The site on YknX, a putative efflux system component from Clostridium magnum, posed a largely polar problem. Its loops and strands offered asparagines, lysines, aspartates and glycine backbone, with few hydrophobic side chains, so an antibody Fv had to cover groups that would otherwise be solvated by water.

The target sequence: MLSMKIKKAITLPLKAIGGSEGNYYVFKNNNGVAKKQTITTGEISGDIVEIKSGVKDGESVITTNVGNLQDGDGVKVVTE

The starting Fv: VH: EVQLVQSGPELKKPGASVKVSCKASGYDFTEYALNWVRQAPGQGLEWMGWILTWTGTPTYADDFKGRFVFSLDTSVSTAYLQISSLKAEDTAVYYCERLARYRNWGQGTLVTVSS VL: DIQVTQSPSSLSASVGDRVTITCITSTDVDTSVNWYQQKPGKVPKLLISGASTLQPGVPSRFSGSGSGTDFTLTISSLQPEDVATYYCLQFDFSSWTFGQGTKVEIK

A model of the two together, with the target as the first chain:
């Protein structure tokens, strides 16, 4: 008999993800300062991307204007 | 051209207060946070914290929670560092830095604390 | 707090030498390390961002590498104008730390 725990998937909108295959990243919001975080991805369903590694439940991730951010930038961003 | 122009050197006695200014020009002041960094004579760089210019919310490094206060006057695009109860070990050059892609630095403000 | 150990603390080398400076962090910081140059009497200048990204106007003899805890700044052929103190900065979430600096001199 197999048993399994239901594992919560962490998902993010596709617009939050920068980079290219093998080199994906997001920016975490560090009290208004962007922190670049390398991630690995899983399933993509519509505009939603499963995150396998790099982001934990409850962490703040920047979802707008990601293409204009660099690691350590203190830029005013609008979150949705 | 982005510029951060800091106030001139200060000579203070222990126990006094000082307020260093950092006047920004060449960009929208409230779009970028400002970092504060100090350097004691002959010593390395030390991160003090940053301030979000769109909210006025500061973040301080642990060693700078207390006597050090970051503030702003957005009407004149200026950030301030106030140091109270000055000690001799506060003698240093204090820099402001814009936390943008290429990092812009003020010229530094020497604060000297001596009897 | 994250500890940052920079080595060596100073070095003296000849023009044309390859120079290597290392920065070790006590905790994994991914690629969130910057390298700064400070020439005598001048303000610091960002050379390398995010461990390996060369900033505009910085000569190509400068390069950076590393991720996790071990980071390296390399000057492939030291020039007289490279006399300076070099600092790494780790900028992990909520706590930023400079290394103690590496003073580079010409023999």
């Amino acid at each position: 008999m197999l048993s399994m725990k239901i594992k919560k998937a962490i998902t993010l909108p596709l617009k939050a993800i920068g980079g290219s295959e093998g080199n994906y990243y997001v920016f975490k919001n560090n009290n208004g300062v962007a922190k670049k975080q390398t991630i690995t991805t899983g399933e993509i369903s519509g505009d939603i991307v499963e995150i396998k590694s790099g982001v934990k439940d409850g962490e703040s991730v920047i979802t707008t204007n990601v293409g204009n951010l660099q690691d350590g930038d203190g830029v005013k961003v609008v979150t949705e | 051209e982005v510029q951060l122009v800091q106030s001139g050197p200060e000579l203070k006695k222990p126990g006094a207060s000082v307020k260093v200014s950092c006047k920004a020009s060449g960009y929208d002041f409230t779009e970028y946070a400002l970092n504060w960094v100090r350097q004691a004579p002959g010593q390395g760089l030390e991160w003090m914290g940053w301030i979000l210019t769109w909210t006025g919310t500061p973040t301080y490094a642990d060693d700078f929670k207390g006597r050090f206060v970051f503030s702003l006057d957005t009407s004149v695009s200026t950030a301030y560092l106030q140091i109270s109860s000055l000690k001799a070990e506060d003698t240093a050059v204090y820099y402001c830095e814009r936390l943008a892609r290429y990092r812009n630095w003020g010229q530094g403000t020497l604060v000297t604390v001596s009897s | 707090d994250i500890q940052v150990t920079q080595s060596p603390s100073s070095l003296s080398a000849s023009v044309g030498d390859r120079v290597t400076i290392t920065c070790i962090t006590s905790t994994d910081v991914d690629t969130s390390v910057n390298w700064y140059q400070q020439k005598p009497g001048k303000v610091p200048k960002l050379l390398i961002s995010g461990a390996s990204t060369l900033q505009p106007g910085v000569p190509s003899r400068f390069s950076g590498s590393g991720s996790g805890t071990d980071f390296t700044l390399t000057i492939s052929s030291l020039q007289p104008e490279d006399v300076a103190t070099y600092y790494c900065l780790q900028f992990d979430f909520s706590s930023w730390t400079f290394g103690q600096g590496t003073k580079v001199e010409i023999k």

All structures and effects on binding described here came from computation, not experiment. Each trial modified the template, the best design up to that point. Numbering is sequential along each chain; binder residues are marked VH or VL, and unmarked residues are the target's.

## Trial 1: VH R103L

Consider VH R103L, which removed a CDR-H3 salt bridge to D73 and a hydrogen bond to the G72 backbone. Relative to the template, predicted affinity was greatly lowered. No reliable binding mode emerged, plausibly because leucine could replace neither polar interaction.

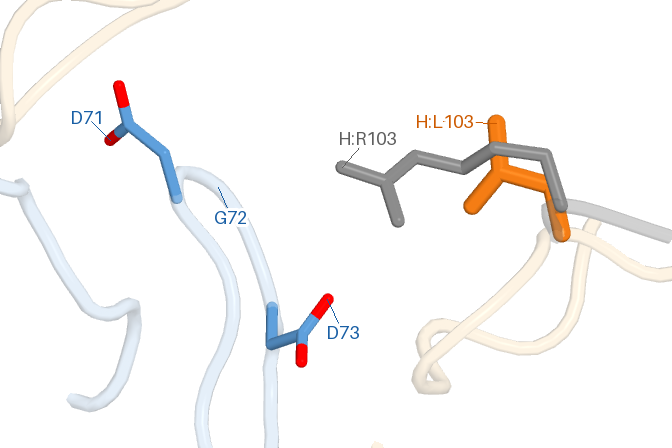
VH R103L overlaid on the template's pose, with the old side chain gray, the new one orange and target D71, G72 and D73 blue. Dashes in these pictures mark polar contacts in a single prediction; only those that persist from model to model count as bonds in the text.

## Trial 2: VH Y32N/W50Y

VH Y32 in CDR-H1 rested on V75, and VH W50 in CDR-H2 on N30 and V33. When VH Y32N/W50Y went in, predicted affinity held, and the template was retained. The asparagine hydrogen-bonded to the G74 backbone, while the tyrosine kept V33 and bonded to N31. New polar contacts may have offset lost packing and the lost backbone bond between VH E31 and K76.

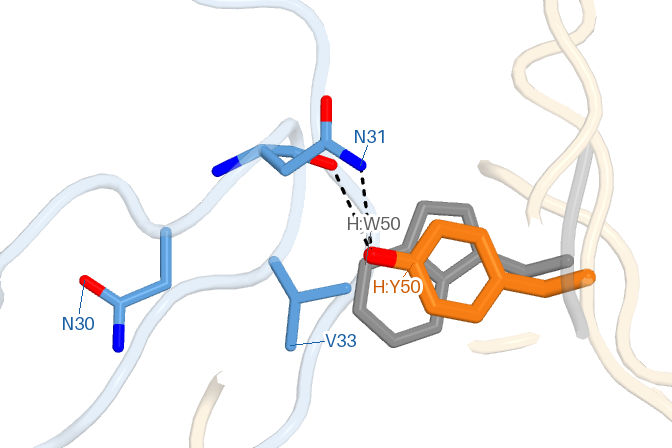
VH W50Y with target N30, N31 and V33.

## Trial 3: VL S94N

VL S94N changed a CDR-L3 serine with no persistent target contact. It left the modelled hold about as it was and was not adopted. The asparagine only grazed N30 and N31, suggesting a peripheral position.

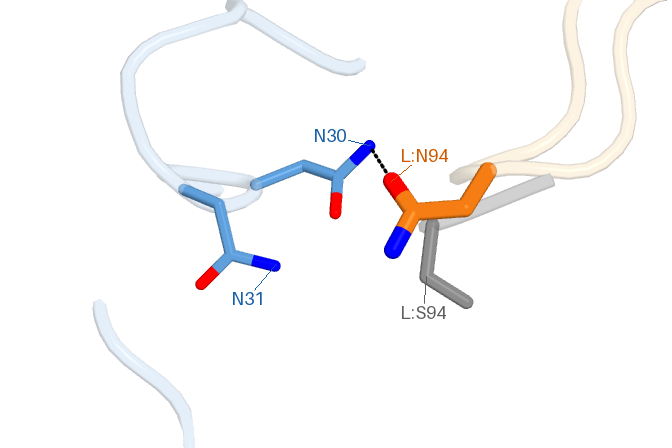
VL S94N with target N30 and N31.

## Trial 4: VL S32I

VL S32 in CDR-L1 lay against K35 and hydrogen-bonded to both K35 and D71. Predicted binding with VL S32I worsened sharply. The complex could not be modelled with confidence; isoleucine lacks the hydroxyl and probably crowded the two charged residues.

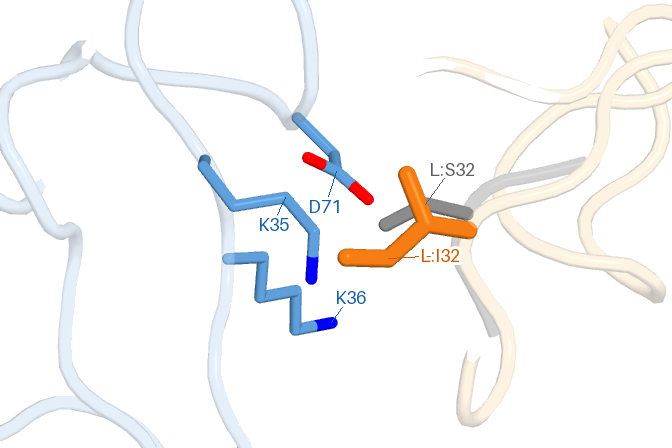
VL S32I overlaid on the template's pose, with target K35, K36 and D71.

## Trial 5: VH L99Y

VH L99Y replaced a CDR-H3 leucine whose backbone bonded to that of G74. The substitution made the Fv bind far worse in the prediction. No dependable pose was found. Tyrosine has the same backbone groups, so its larger ring was the likelier problem.

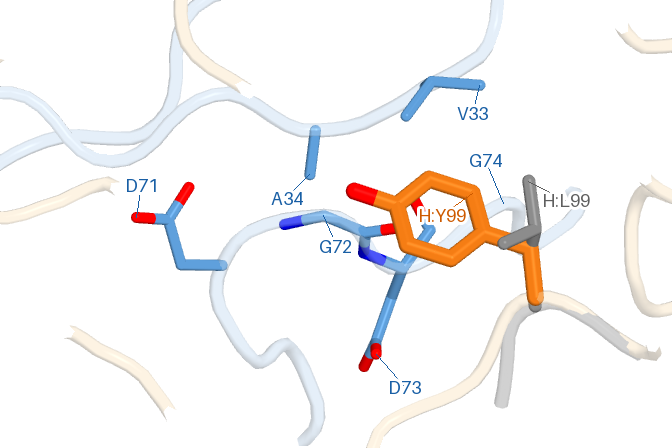
VH L99Y overlaid on the template's pose, with target V33, A34 and D71 through G74.

## Trial 6: VL S32N

Consider VL S32N, a polar replacement for the serine linking K35 and D71. Computed affinity fell far below the template's, with no credible placement of the Fv. Alongside the isoleucine result, this suggested that serine's small size or hydroxyl geometry mattered more than polarity alone.

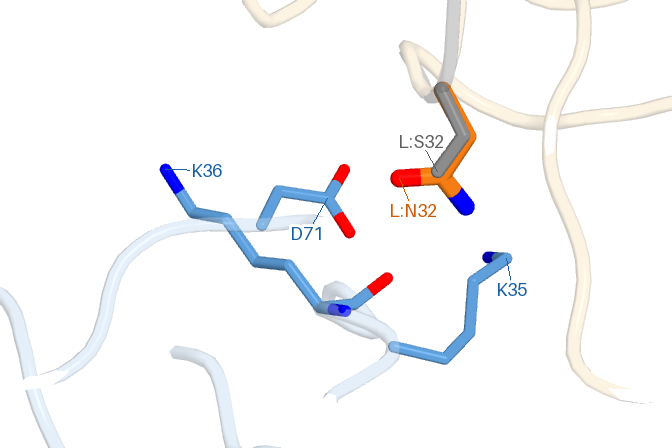
VL S32N overlaid on the template's pose, with target K35, K36 and D71.

## Trial 7: VH A33H

VH A33 in CDR-H1 sat against G74, their backbones hydrogen-bonded. When VH A33H was introduced, predicted affinity fell steeply. The binding geometry became uncertain, probably because so close an approach left room for a methyl group but not an imidazole.

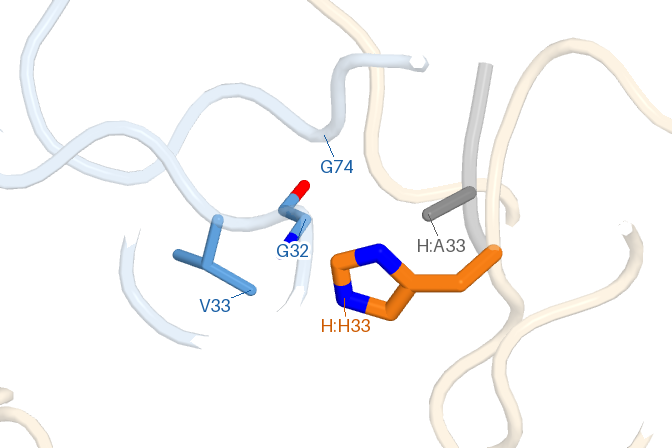
VH A33H with target G32, V33 and G74.

## Trial 8: VH Y32E

VH Y32E exchanged the ring lying on V75 for a carboxylate. It left the predicted hold tighter, and this variant became the template. The glutamate merely brushed G74 and V75, and VH R101 lost its packing against Q70. These contacts did not explain the gain.

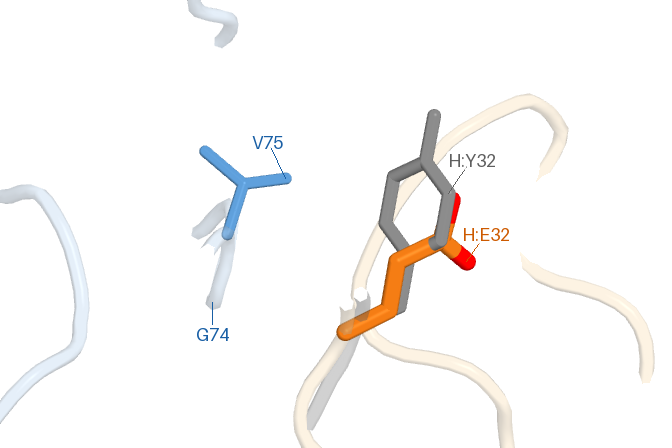
VH Y32E with target G74 and V75.

## Trial 9: VH L52F/VL F93V

VH L52 in CDR-H2 touched G32, while VL F93 in CDR-L3 covered K28, N29, N30 and K35 and bonded to N30 through its own backbone. Modelled binding with VH L52F/VL F93V worsened greatly, and no trustworthy pose remained. Crowding at G32 or loss of the VL ring's broad contact could have been responsible; the trial did not separate them.

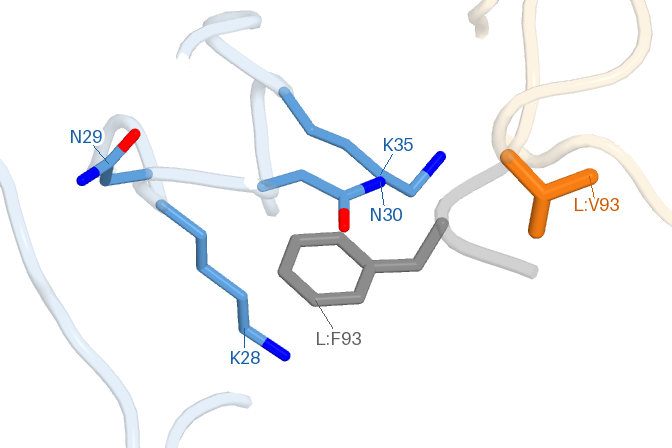
VL F93V with target K28, N29, N30 and K35.

## Trial 10: VH L52D

VH L52D put an acid in place of the leucine against G32. It was predicted to make the Fv bind much worse. No clear binding mode resulted, perhaps because glycine offered little to compensate a carboxylate shielded from water.

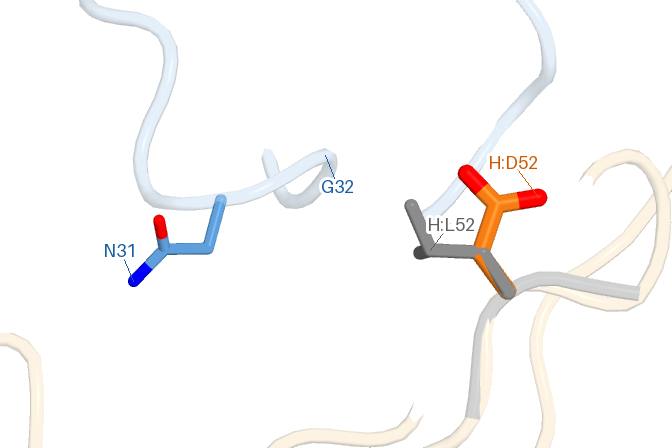
VH L52D overlaid on the template's pose, with target N31 and G32.

## Trial 11: VL T53S/F91L

Consider VL T53S/F91L. The CDR-L2 threonine had no stable target contact, and the CDR-L3 phenylalanine lay on D71 and G72. Predicted affinity was raised, and both substitutions entered the template. VL S53 skimmed K36, while VL L91 kept only D71. Elsewhere, the VH A100 backbone bonded to Q70, VH R101 packed against N68 and VL D30 against T38, although VH W50 lost a bond to the N31 backbone. The smaller side chains may have let the Fv settle differently, but neither could be credited alone.

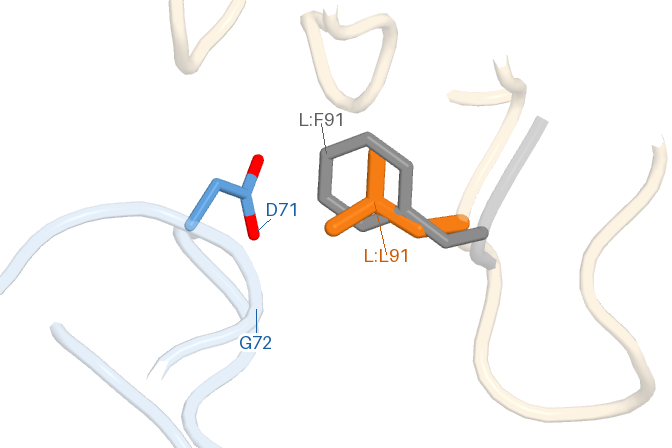
VL F91L with target D71 and G72.

## Trial 12: VH L52K

VH L52 still rested on G32. When VH L52K was put in, expected affinity dropped heavily. The lysine contacted and hydrogen-bonded to N31 instead, and VL S32 stopped packing against K35. As with aspartate, a charged group seemed a poor substitute for nonpolar contact with G32.

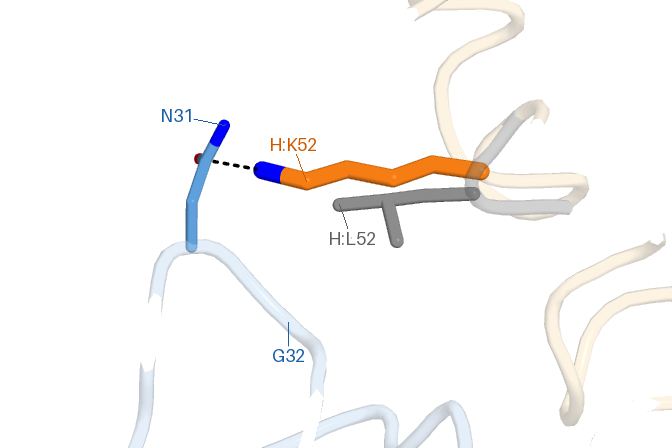
VH L52K with target N31 and G32.

## Trial 13: VH W50F/VL S49F

VH W50 touched V33, and the framework residue VL S49 touched Q70. VH W50F/VL S49F left the computed hold much looser. Both phenylalanines kept those partners, but the hydrogen bonds from VH A100 to Q70 and VH R103 to G72 disappeared, as did VL S32 packing against K35. Added bulk near Q70 may have displaced that target loop, though neither substitution was tested alone.

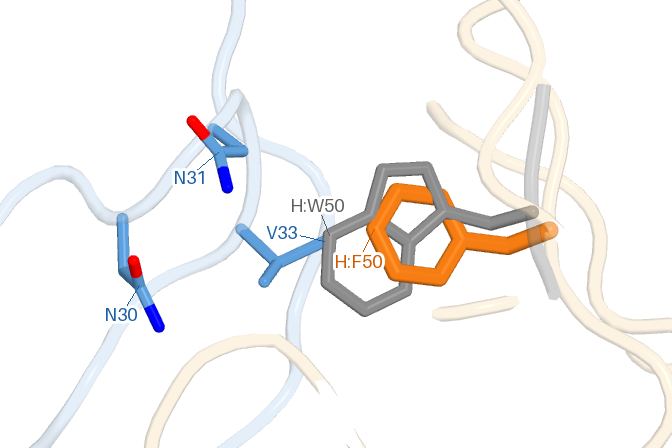
VH W50F with target N30, N31 and V33.

## Trial 14: VH E32Y

VH E32 had no lasting target contact in this template. Predicted binding with the reversion VH E32Y improved, and it was carried forward. Tyrosine regained V75, VH W50 packed against N30, and VL S32 bonded to the K36 backbone, while some contacts with Q70, N68 and K35 were lost. Since glutamate had been preferred before VL T53S/F91L, the preference here apparently depended on the rest of the interface.

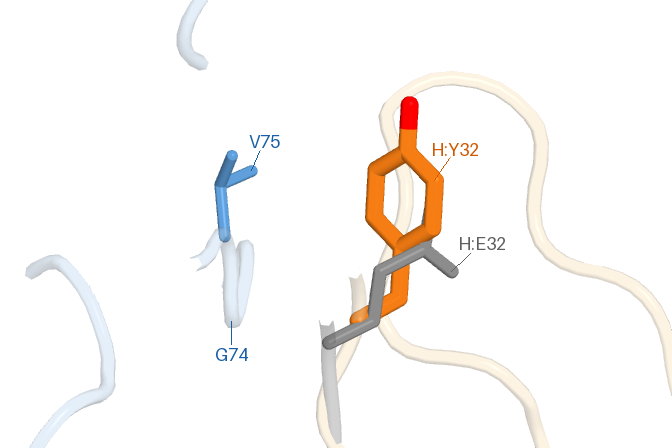
VH E32Y with target G74 and V75.

## Trial 15: VH L52D

VH L52D replaced the leucine on G32, now in the updated template. It again made the Fv bind far worse in the model, without a convincing pose. The apparent penalty for charge here thus persisted across backgrounds.

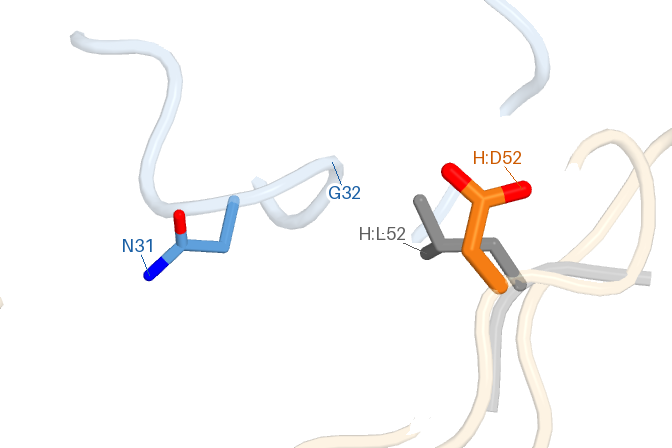
VH L52D overlaid on the template's pose, with target N31 and G32.

## Trial 16: VH W54L

Consider VH W54L, at the CDR-H2 tryptophan spanning G74, V75 and K76. Relative to the template, predicted affinity was sharply lowered. Leucine reached only K76. Despite new packing elsewhere, VH Y32 left V75, and the backbone bonds from VH E31 to K76 and VH A33 to G74 were lost. The broad indole had probably held this stretch in register with CDR-H1.

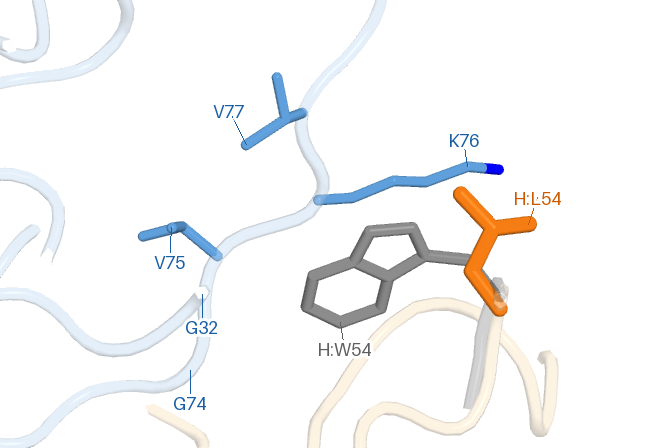
VH W54L with target G32 and G74 through V77.

## What the predictions favored

The best design came from trial 14. It differed from the start only by VL T53S/F91L, yet was predicted to bind far better.

Its sequence: VH: EVQLVQSGPELKKPGASVKVSCKASGYDFTEYALNWVRQAPGQGLEWMGWILTWTGTPTYADDFKGRFVFSLDTSVSTAYLQISSLKAEDTAVYYCERLARYRNWGQGTLVTVSS VL: DIQVTQSPSSLSASVGDRVTITCITSTDVDTSVNWYQQKPGKVPKLLISGASSLQPGVPSRFSGSGSGTDFTLTISSLQPEDVATYYCLQLDFSSWTFGQGTKVEIK

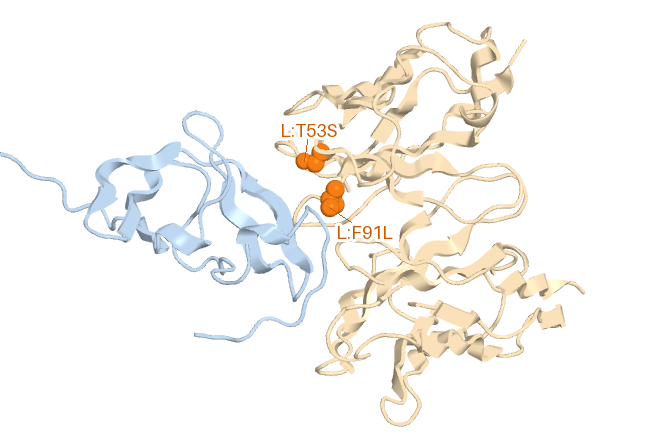
The final complex, with the target pale blue, the binder pale orange and the side chains changed by VL T53S/F91L as orange spheres.

The predictions favored backbone pairing of VH E31, A33 and L99 with the target's G74 to K76 stretch, covered by a broad aromatic at VH 54. Around it, they favored arginine at VH 103 for D73, a small hydroxyl at VL 32 for K35 and D71, and leucine at VH 52 against G32.

Aromatics at VH 50 and VL 93 covered the region around N30, though they were varied only in paired substitutions. Likewise, VL S53 and VL L91 were supported only as a pair. VL 94 tolerated asparagine, and VH 32 was context dependent, with tyrosine preferred in the final background.

The changes to avoid, by these predictions, were extra bulk at VH 33, VH 99 or VL 32, charge at VH 52, and loss of either the VH R103 guanidinium or the VH W54 indole.